# Substitutions in a nanobody against OsmC

The target was osmotically inducible protein OsmC from Methanosarcina, possibly a single domain of it.

Target sequence: MQFVAENSTGYKIPIEPAISMGGSGKIPNPIDYLLAGLGGCTGIKMIMDISGKGFKVDSFTMRVDGTKSKAPSGIFEKLHLVITLSGDVDDRTVAEVIEETIMHTCPVATMFRKTMEITWEHHIIE

Starting nanobody, numbered sequentially: DVQLQESGGGLVQAGGSLRLSCAASGSISDFYSMGWWRQAPGKEREFVARITSDGKIRLADSVKGRFTISIDSAENTLALQMNRLKPEDTAVYYCFAVGRKDYWGQGTQVTVSS

Here is the predicted structure of the unmutated complex.
């Protein structure tokens, strides 16, 4: 079973169930897209804000680790963001931008925090 | 609340030099970094130079080798030394500071005549 979402500009987004529910494993499931939306919203804002302060980000990756409740719905209770970046950046500036983004300025993160806890850590690499 | 005030702008011939200063109403040691941005008429504001509190410098490619950024802790000022100026450097130059908040100066006009 495959669904195809289409955005306002005609871009098509294929969606399958999880493998346990009959998906192929070759197309992301709804939860994959939900977490990608969080990572994308926060990551884009973070990169833009760091650059807007006169720094340069050469690489940026994010892993989103989820902890689900024991309730029958199995909703996320906590998400943990592991943010790894490189470039000409300042650790204190990066830390402030990440906190501001997750706690105040990213609309997707704000929506998620109404139902779950979001924590994070960051690592600046060569 | 911190205020930033630029000075040192003016008219200079191409190939000339100019030194901009930015005075802060609070201690500049409290900022994570300070820098300069510029905006030419009809263009978006663009990055020029930035120095962190521990002395790491970044310069825009267009000004490398010509501009030098520095902090004078005794005078509590940020400086931008601009050498070998070109007409393309004509803009309003803004002082910018990053801390728990971001602060902008009001700008100083630099005009480079050919």
């Amino acid at each position: 079973m495959q669904f195809v979402a289409e955005n306002s500009t005609g871009y098509k987004i294929p969606i399958e169930p999880a493998i346990s529910m009959g998906g192929s494993g070759k197309i992301p499931n709804p939860i994959d897209y939900l977490l990608a939306g969080l990572g994308g919203c926060t990551g884009i804002k973070m990169i833009m804000d760091i650059s807007g302060k006169g720094f340069k980000v050469d690489s940026f990756t994010m892993r989103v680790d989820g902890t689900k409740s024991k309730a029958p719905s199995g909703i996320f209770e906590k998400l943990h963001l592991v943010i790894t970046l490189s470039g000409d950046v300042d650790d204190r500036t990066v830390a402030e931008v990440i906190e501001e983004t997750i706690m105040h300025t990213c609309p997707v993160a704000t929506m998620f925090r109404k139902t779950m806890e979001i924590t994070w850590e960051h690592h600046i690499i060569e | 609340d911190v205020q930033l005030q630029e000075s040192g702008g003016g008219l200079v011939q191409a190939g000339g030099s100019l030194r901009l200063s930015c005075a802060a109403s609070g201690s500049i040691s409290d900022f994570y970094s300070m820098g300069w941005w510029r905006q030419a008429p009809g263009k978006e504001r663009e990055f020029v130079a930035r120095i962190t509190s521990d002395g790491k410098i970044r310069l825009a490619d267009s000004v490398k080798g010509r501009f030098t950024i520095s902090i004078d802790s005794a005078e509590n000022t940020l400086a931008l030394q601009m050498n070998r100026l070109k007409p393309e450097d004509t803009a309003v130059y803004y002082c910018f500071a990053v801390g728990r908040k971001d602060y902008w100066g009001q700008g100083t006009q630099v005009t480079v005549s050919s």

All structures here were computed, and every statement about binding is a prediction from a modeled interface, not a measurement.

## R50F and K56W

This candidate, with both substitutions in CDR2, ranked far lower than the starting template and had no reliable pose. Binder R50 had formed a salt bridge with target D88, hydrogen-bonded to the G54 backbone and rested against F55. Phenylalanine can make neither polar interaction, a plausible cause, although binder K56, which had no steady contact, changed too.

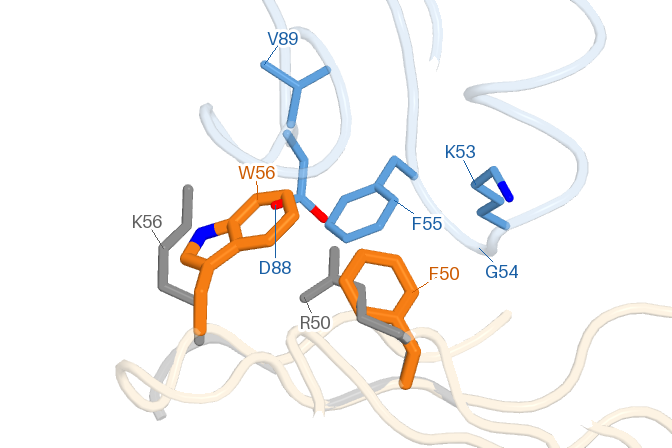
R50F and K56W on the template's pose near target G54, F55 and D88, with old side chains gray, new ones orange and target residues blue. Each close-up shows one of several predicted models, with close polar atoms joined by dashes; the text follows the consensus of the predictions, so the two can differ.

## Y32L and S33N

These CDR1 substitutions were predicted to bind far more weakly. Binder Y32 had lain against target R92, T93 and E96, hydrogen-bonding to E96, while S33 only grazed K53 and F55. Leucine lacks a hydrogen-bonding side chain, but no dependable pose emerged to show which change mattered.

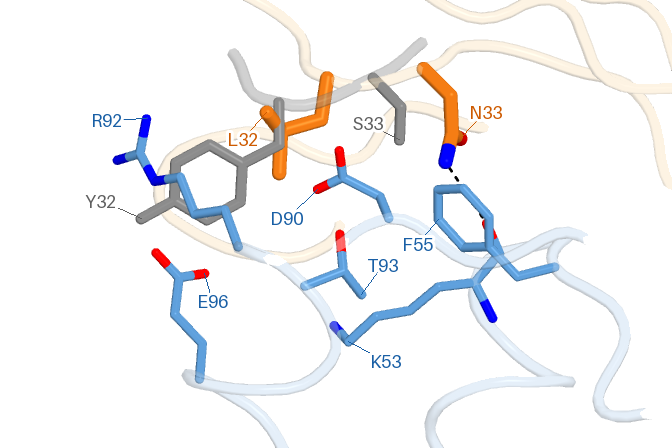
Y32L and S33N near target K53, F55, R92, T93 and E96.

## K56R and R58K

Exchanging lysine and arginine in CDR2 ranked far lower, and the placement became uncertain. Binder R58 had donated a hydrogen bond to the target G54 backbone. Both positions stayed positive, so arginine's reach and geometry at 58 may matter beyond its charge, though K56R could also have contributed.

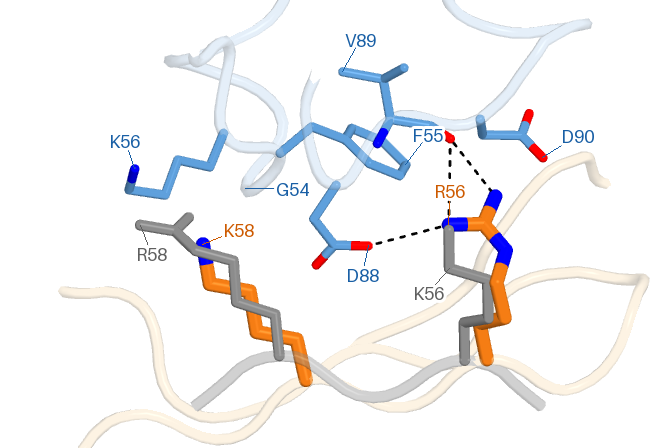
K56R and R58K near target G54, F55 and D88.

## S33V and V98Y

This candidate ranked higher and became the template. In CDR1, V33 settled against target F55, which serine had hardly reached. In CDR3, Y98 kept valine's contact with target K53 and extended to T93. Binder R50 also gained packing against target G54, while Y32 lost its hydrogen bond to E96. Fuller nonpolar contact probably helped, though neither substitution was tested alone.

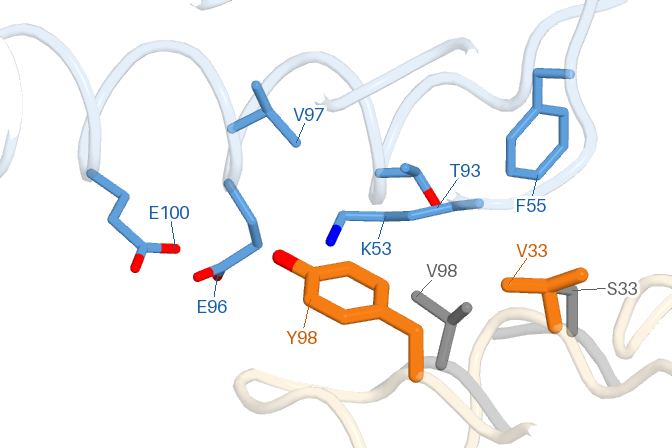
S33V and V98Y near target K53, F55 and T93.

## R58W and D102E

Predicted binding was far weaker with this pair, and no trustworthy pose resulted. Tryptophan replaced the arginine that bonded to the target G54 backbone. In CDR3, binder D102 had formed a salt bridge with target K53; glutamate keeps the charge but holds it farther out. Either change could have disturbed the fit.

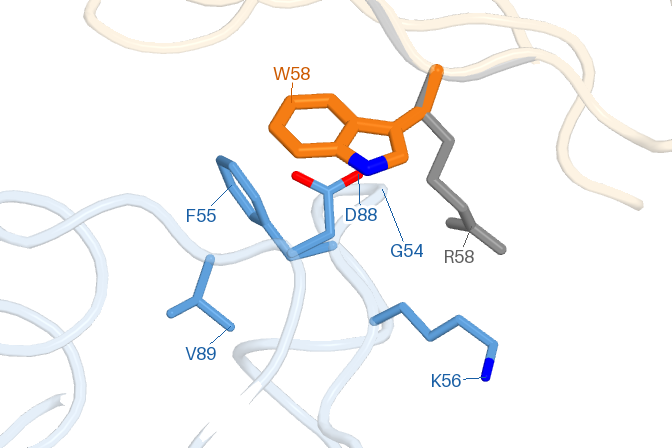
R58W on the template's pose near target G54, F55 and D88.

## R50Y and S53Y

Two tyrosines in CDR2 ranked far lower, leaving the binding mode unresolved. As with R50F, an aromatic ring removed the charge that paired with target D88. Binder S53 had hydrogen-bonded to target R92, and tyrosine may have been too bulky there.

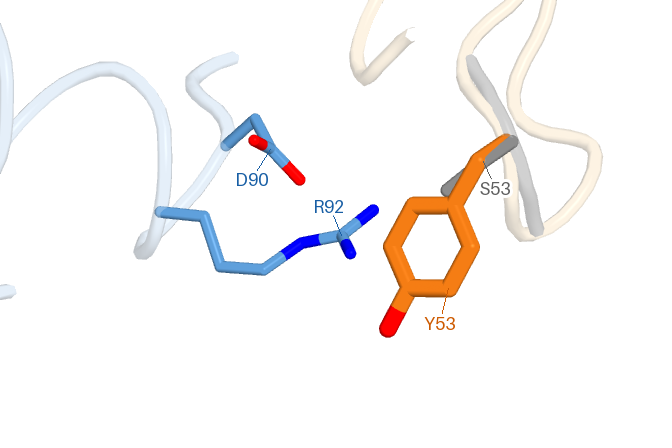
S53Y on the template's pose near target D90 and R92.

## S53D and G99S

This candidate was predicted to bind more tightly and became the template, retaining V33 and Y98. Binder D53 turned serine's hydrogen bond with target R92 into a salt bridge. In CDR3, S99 brushed target E96, where glycine had made no steady contact.

Target E96 also gained hydrogen bonds from binder Y32, Y98 and the R100 backbone, while R50 lost its packing against target F55. The charge pairing and the bonds around E96 could both explain the gain, so neither substitution can take sole credit.

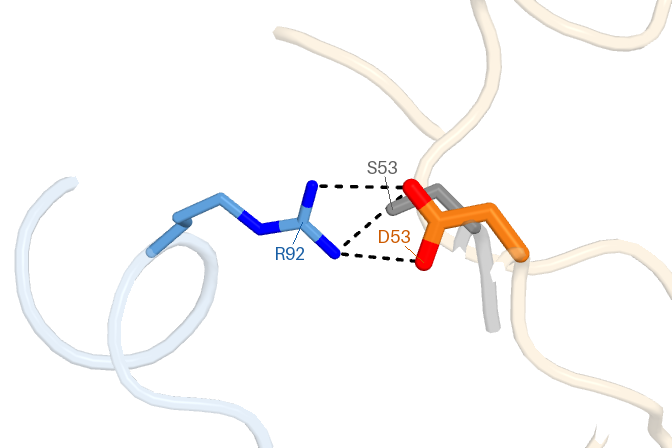
S53D beside target R92.

## Y32Q and R58Q

The two glutamines ranked far lower. Binder Q32 still touched target R92 and hydrogen-bonded to E96, but no longer packed against E96. Q58 lost arginine's bond to the target G54 backbone and only skimmed G54 and D88. Binder R50 regained F55, while the R100 backbone let go of E96. Loosening at both ends of the site may explain the drop.

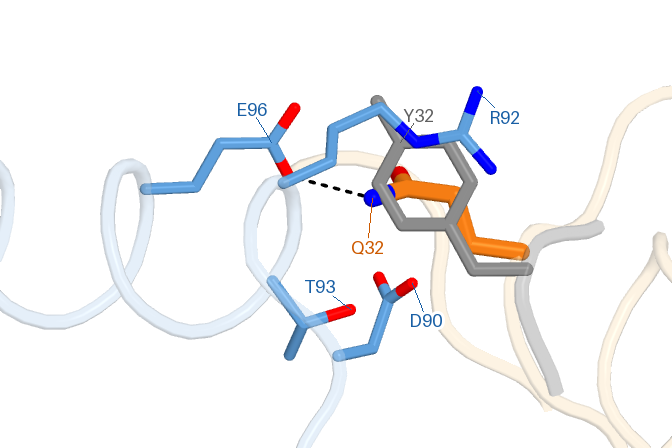
Y32Q near target R92, T93 and E96.

## Y32N and T52N

This candidate ranked about level with the template, which was kept. Binder N32 hydrogen-bonded to target R92, T93 and E96 and still lay against R92. In CDR2, N52 contacted target F55 as threonine had. Binder R100 traded its backbone bond to target E96 for a salt bridge with E99, and D53 approached the like-charged target D90. Gains and losses apparently balanced, and a ring at 32 was not essential here.

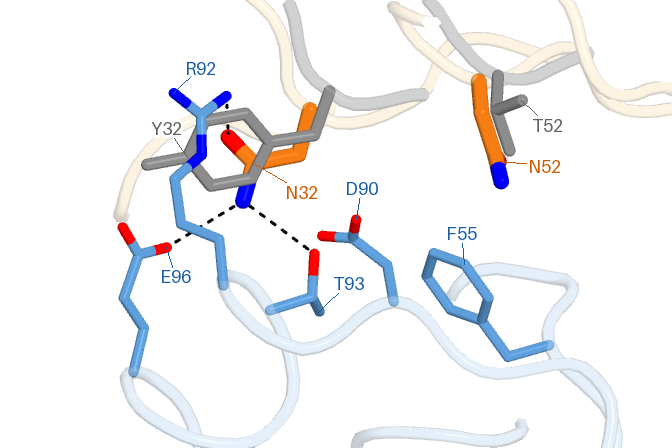
Y32N and T52N near target F55, R92, T93 and E96.

## Y32T and D102W

Far weaker binding was predicted for this candidate, which could not be placed with confidence. Tryptophan removed the binder's salt bridge to target K53, and threonine may have been poorly shaped to replace tyrosine against R92 and E96. Their effects could not be separated.

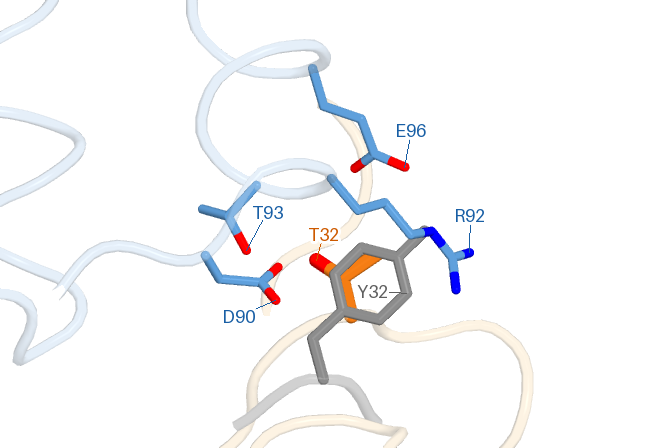
Y32T near target R92, T93 and E96.

## Y32D and Y98A

Replacing both tyrosines this way ranked far lower. Binder D32 formed a salt bridge with target R92 but also put negative charge beside E96. A98 scarcely reached target K53 and lost tyrosine's contacts with T93 and E96. Binder framework residue W37 came away from target K53 and G54, and the R100 backbone from E96. The new salt bridge and R50's renewed contact with target F55 evidently did not compensate.

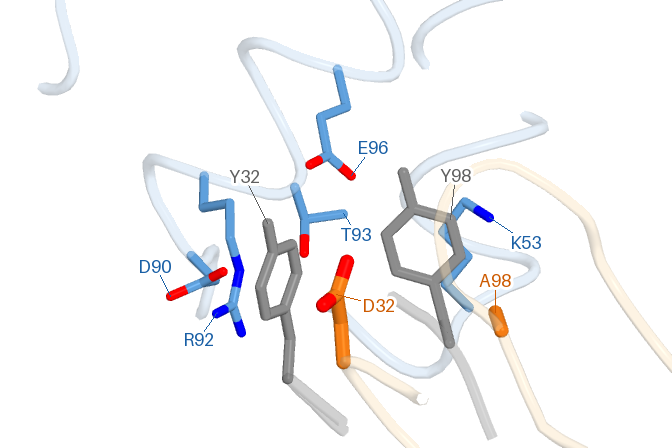
Y32D and Y98A near target K53, R92, T93 and E96.

## Y32K and Y98L

This pair was also predicted to bind far more weakly. Binder K32 formed a salt bridge with target E96 and lay against R92, and R58 gained a bond to the target F55 backbone. However, L98 contacted only target K53, losing T93 and E96, and the binder's R100 backbone bond disappeared. Complementary charge at 32 seemed unable to replace what the tyrosines supplied.

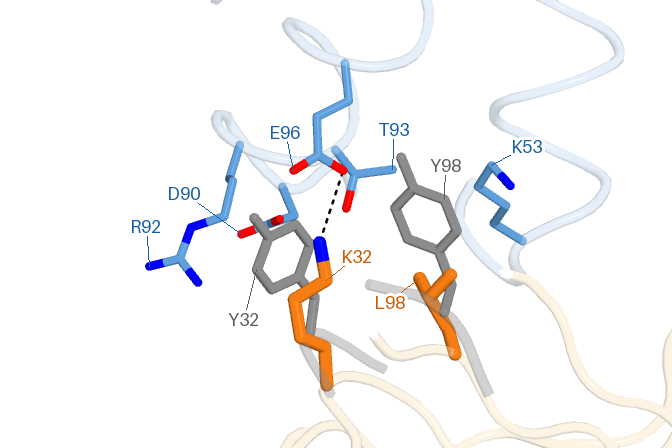
Y32K and Y98L near target K53, R92, T93 and E96.

## Y32G and Y98D

The ranking fell far below the template's, with no credible pose. Glycine removed the side chain that had met target R92 and E96. Aspartate at binder 98 might suit target K53, but it replaced a hydrogen-bond donor to E96 with a charge likely to repel it.

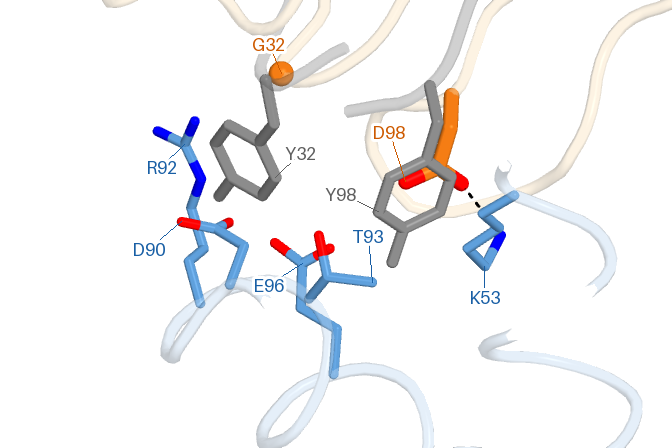
Y32G and Y98D near target K53, R92, T93 and E96.

## R58Y and S99A

This candidate ranked lower, though the drop was not large. Binder Y58 only grazed target G54, losing the backbone hydrogen bond, while A99 brushed target E96 just as serine had. Binder K56 gained a salt bridge with target D88, perhaps softening the loss. The contacts pointed to position 58 as the likelier cause.

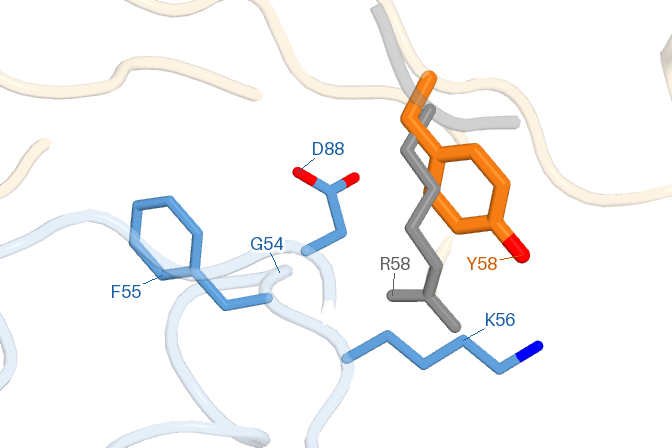
R58Y near target G54, F55 and D88.

## Y32F and Y98N

Predicted binding weakened greatly with these substitutions. Binder F32 kept its packing against target R92 and E96 but had no hydroxyl to bond with E96. N98 kept target K53 while losing T93 and its own bond to E96. R50 regained target F55, yet preserving the ring at 32 was insufficient with these polar contacts gone and position 98 shortened.

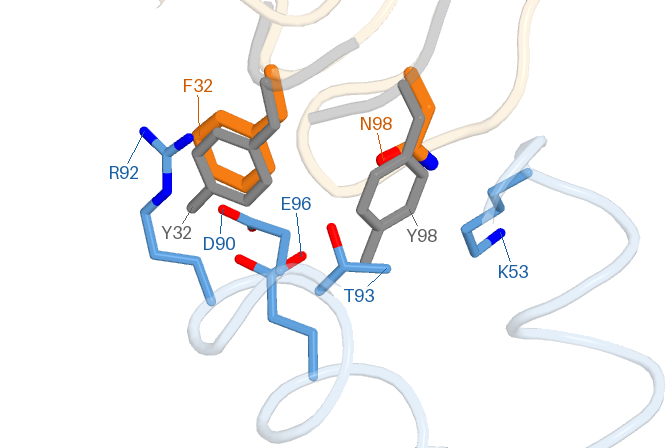
Y32F and Y98N near target K53, R92, T93 and E96.

## T52P and F96Y

This candidate ranked far lower. Binder P52 withdrew to a glancing contact with target F55, while Y96 in CDR3 lay against target K53 as phenylalanine had. R50 regained F55, and binder D53 neared the like-charged target D90. These modest shifts did not fully explain the drop; proline may have strained CDR2, or the added hydroxyl may have fitted poorly.

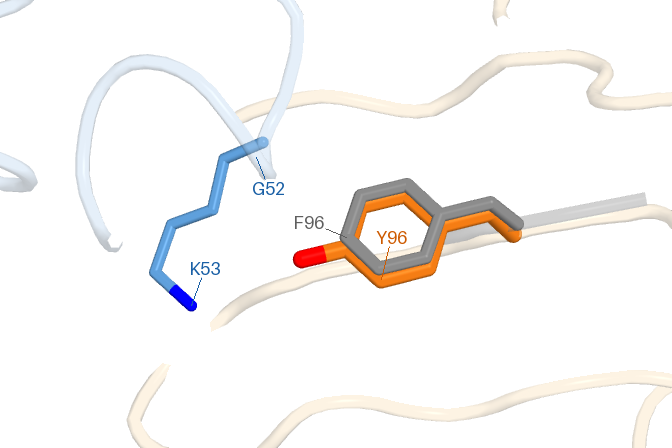
F96Y near target G52 and K53.

## What the predictions favor against OsmC

The best design carried S33V, S53D, V98Y and G99S. It ranked far higher than the start, and its modeled interface was moderately confident.

Final sequence: DVQLQESGGGLVQAGGSLRLSCAASGSISDFYVMGWWRQAPGKEREFVARITDDGKIRLADSVKGRFTISIDSAENTLALQMNRLKPEDTAVYYCFAYSRKDYWGQGTQVTVSS

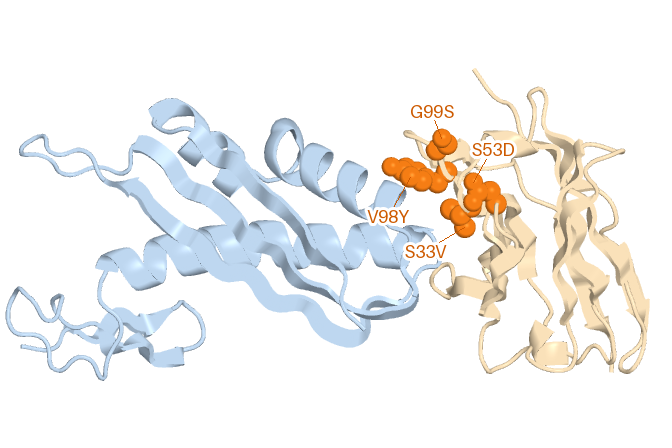
The final complex, with the target pale blue, the binder pale orange and side chains differing from the start as orange spheres.

Around the target's G54–F55 loop, the predictions favor arginines at binder 50 and 58, both bonding to the G54 backbone, with R50 also pairing with D88. Compact side chains, V33 and T52, covered target F55, while framework W37 and F47 lay against G54. Target K53 was best served by aromatic packing from binder W37, F96 and Y98, together with the negative charge of D102.

Along the target helix bearing R92, T93 and E96, the predictions favor aspartate at binder 53 to meet R92, and hydrogen-bond donors around E96: Y32, Y98 and the R100 backbone. Tyrosine at 98 also bridged target K53 and T93. Asparagine at 32, accompanied by T52N, was a comparable alternative.

Because substitutions came in pairs, the cautions are inferences. The predictions argue against replacing binder R50, R58 or D102, even with a like-charged residue at the latter two, and against shrinking Y98, combining P52 with Y96, or placing negative charge beside target E96.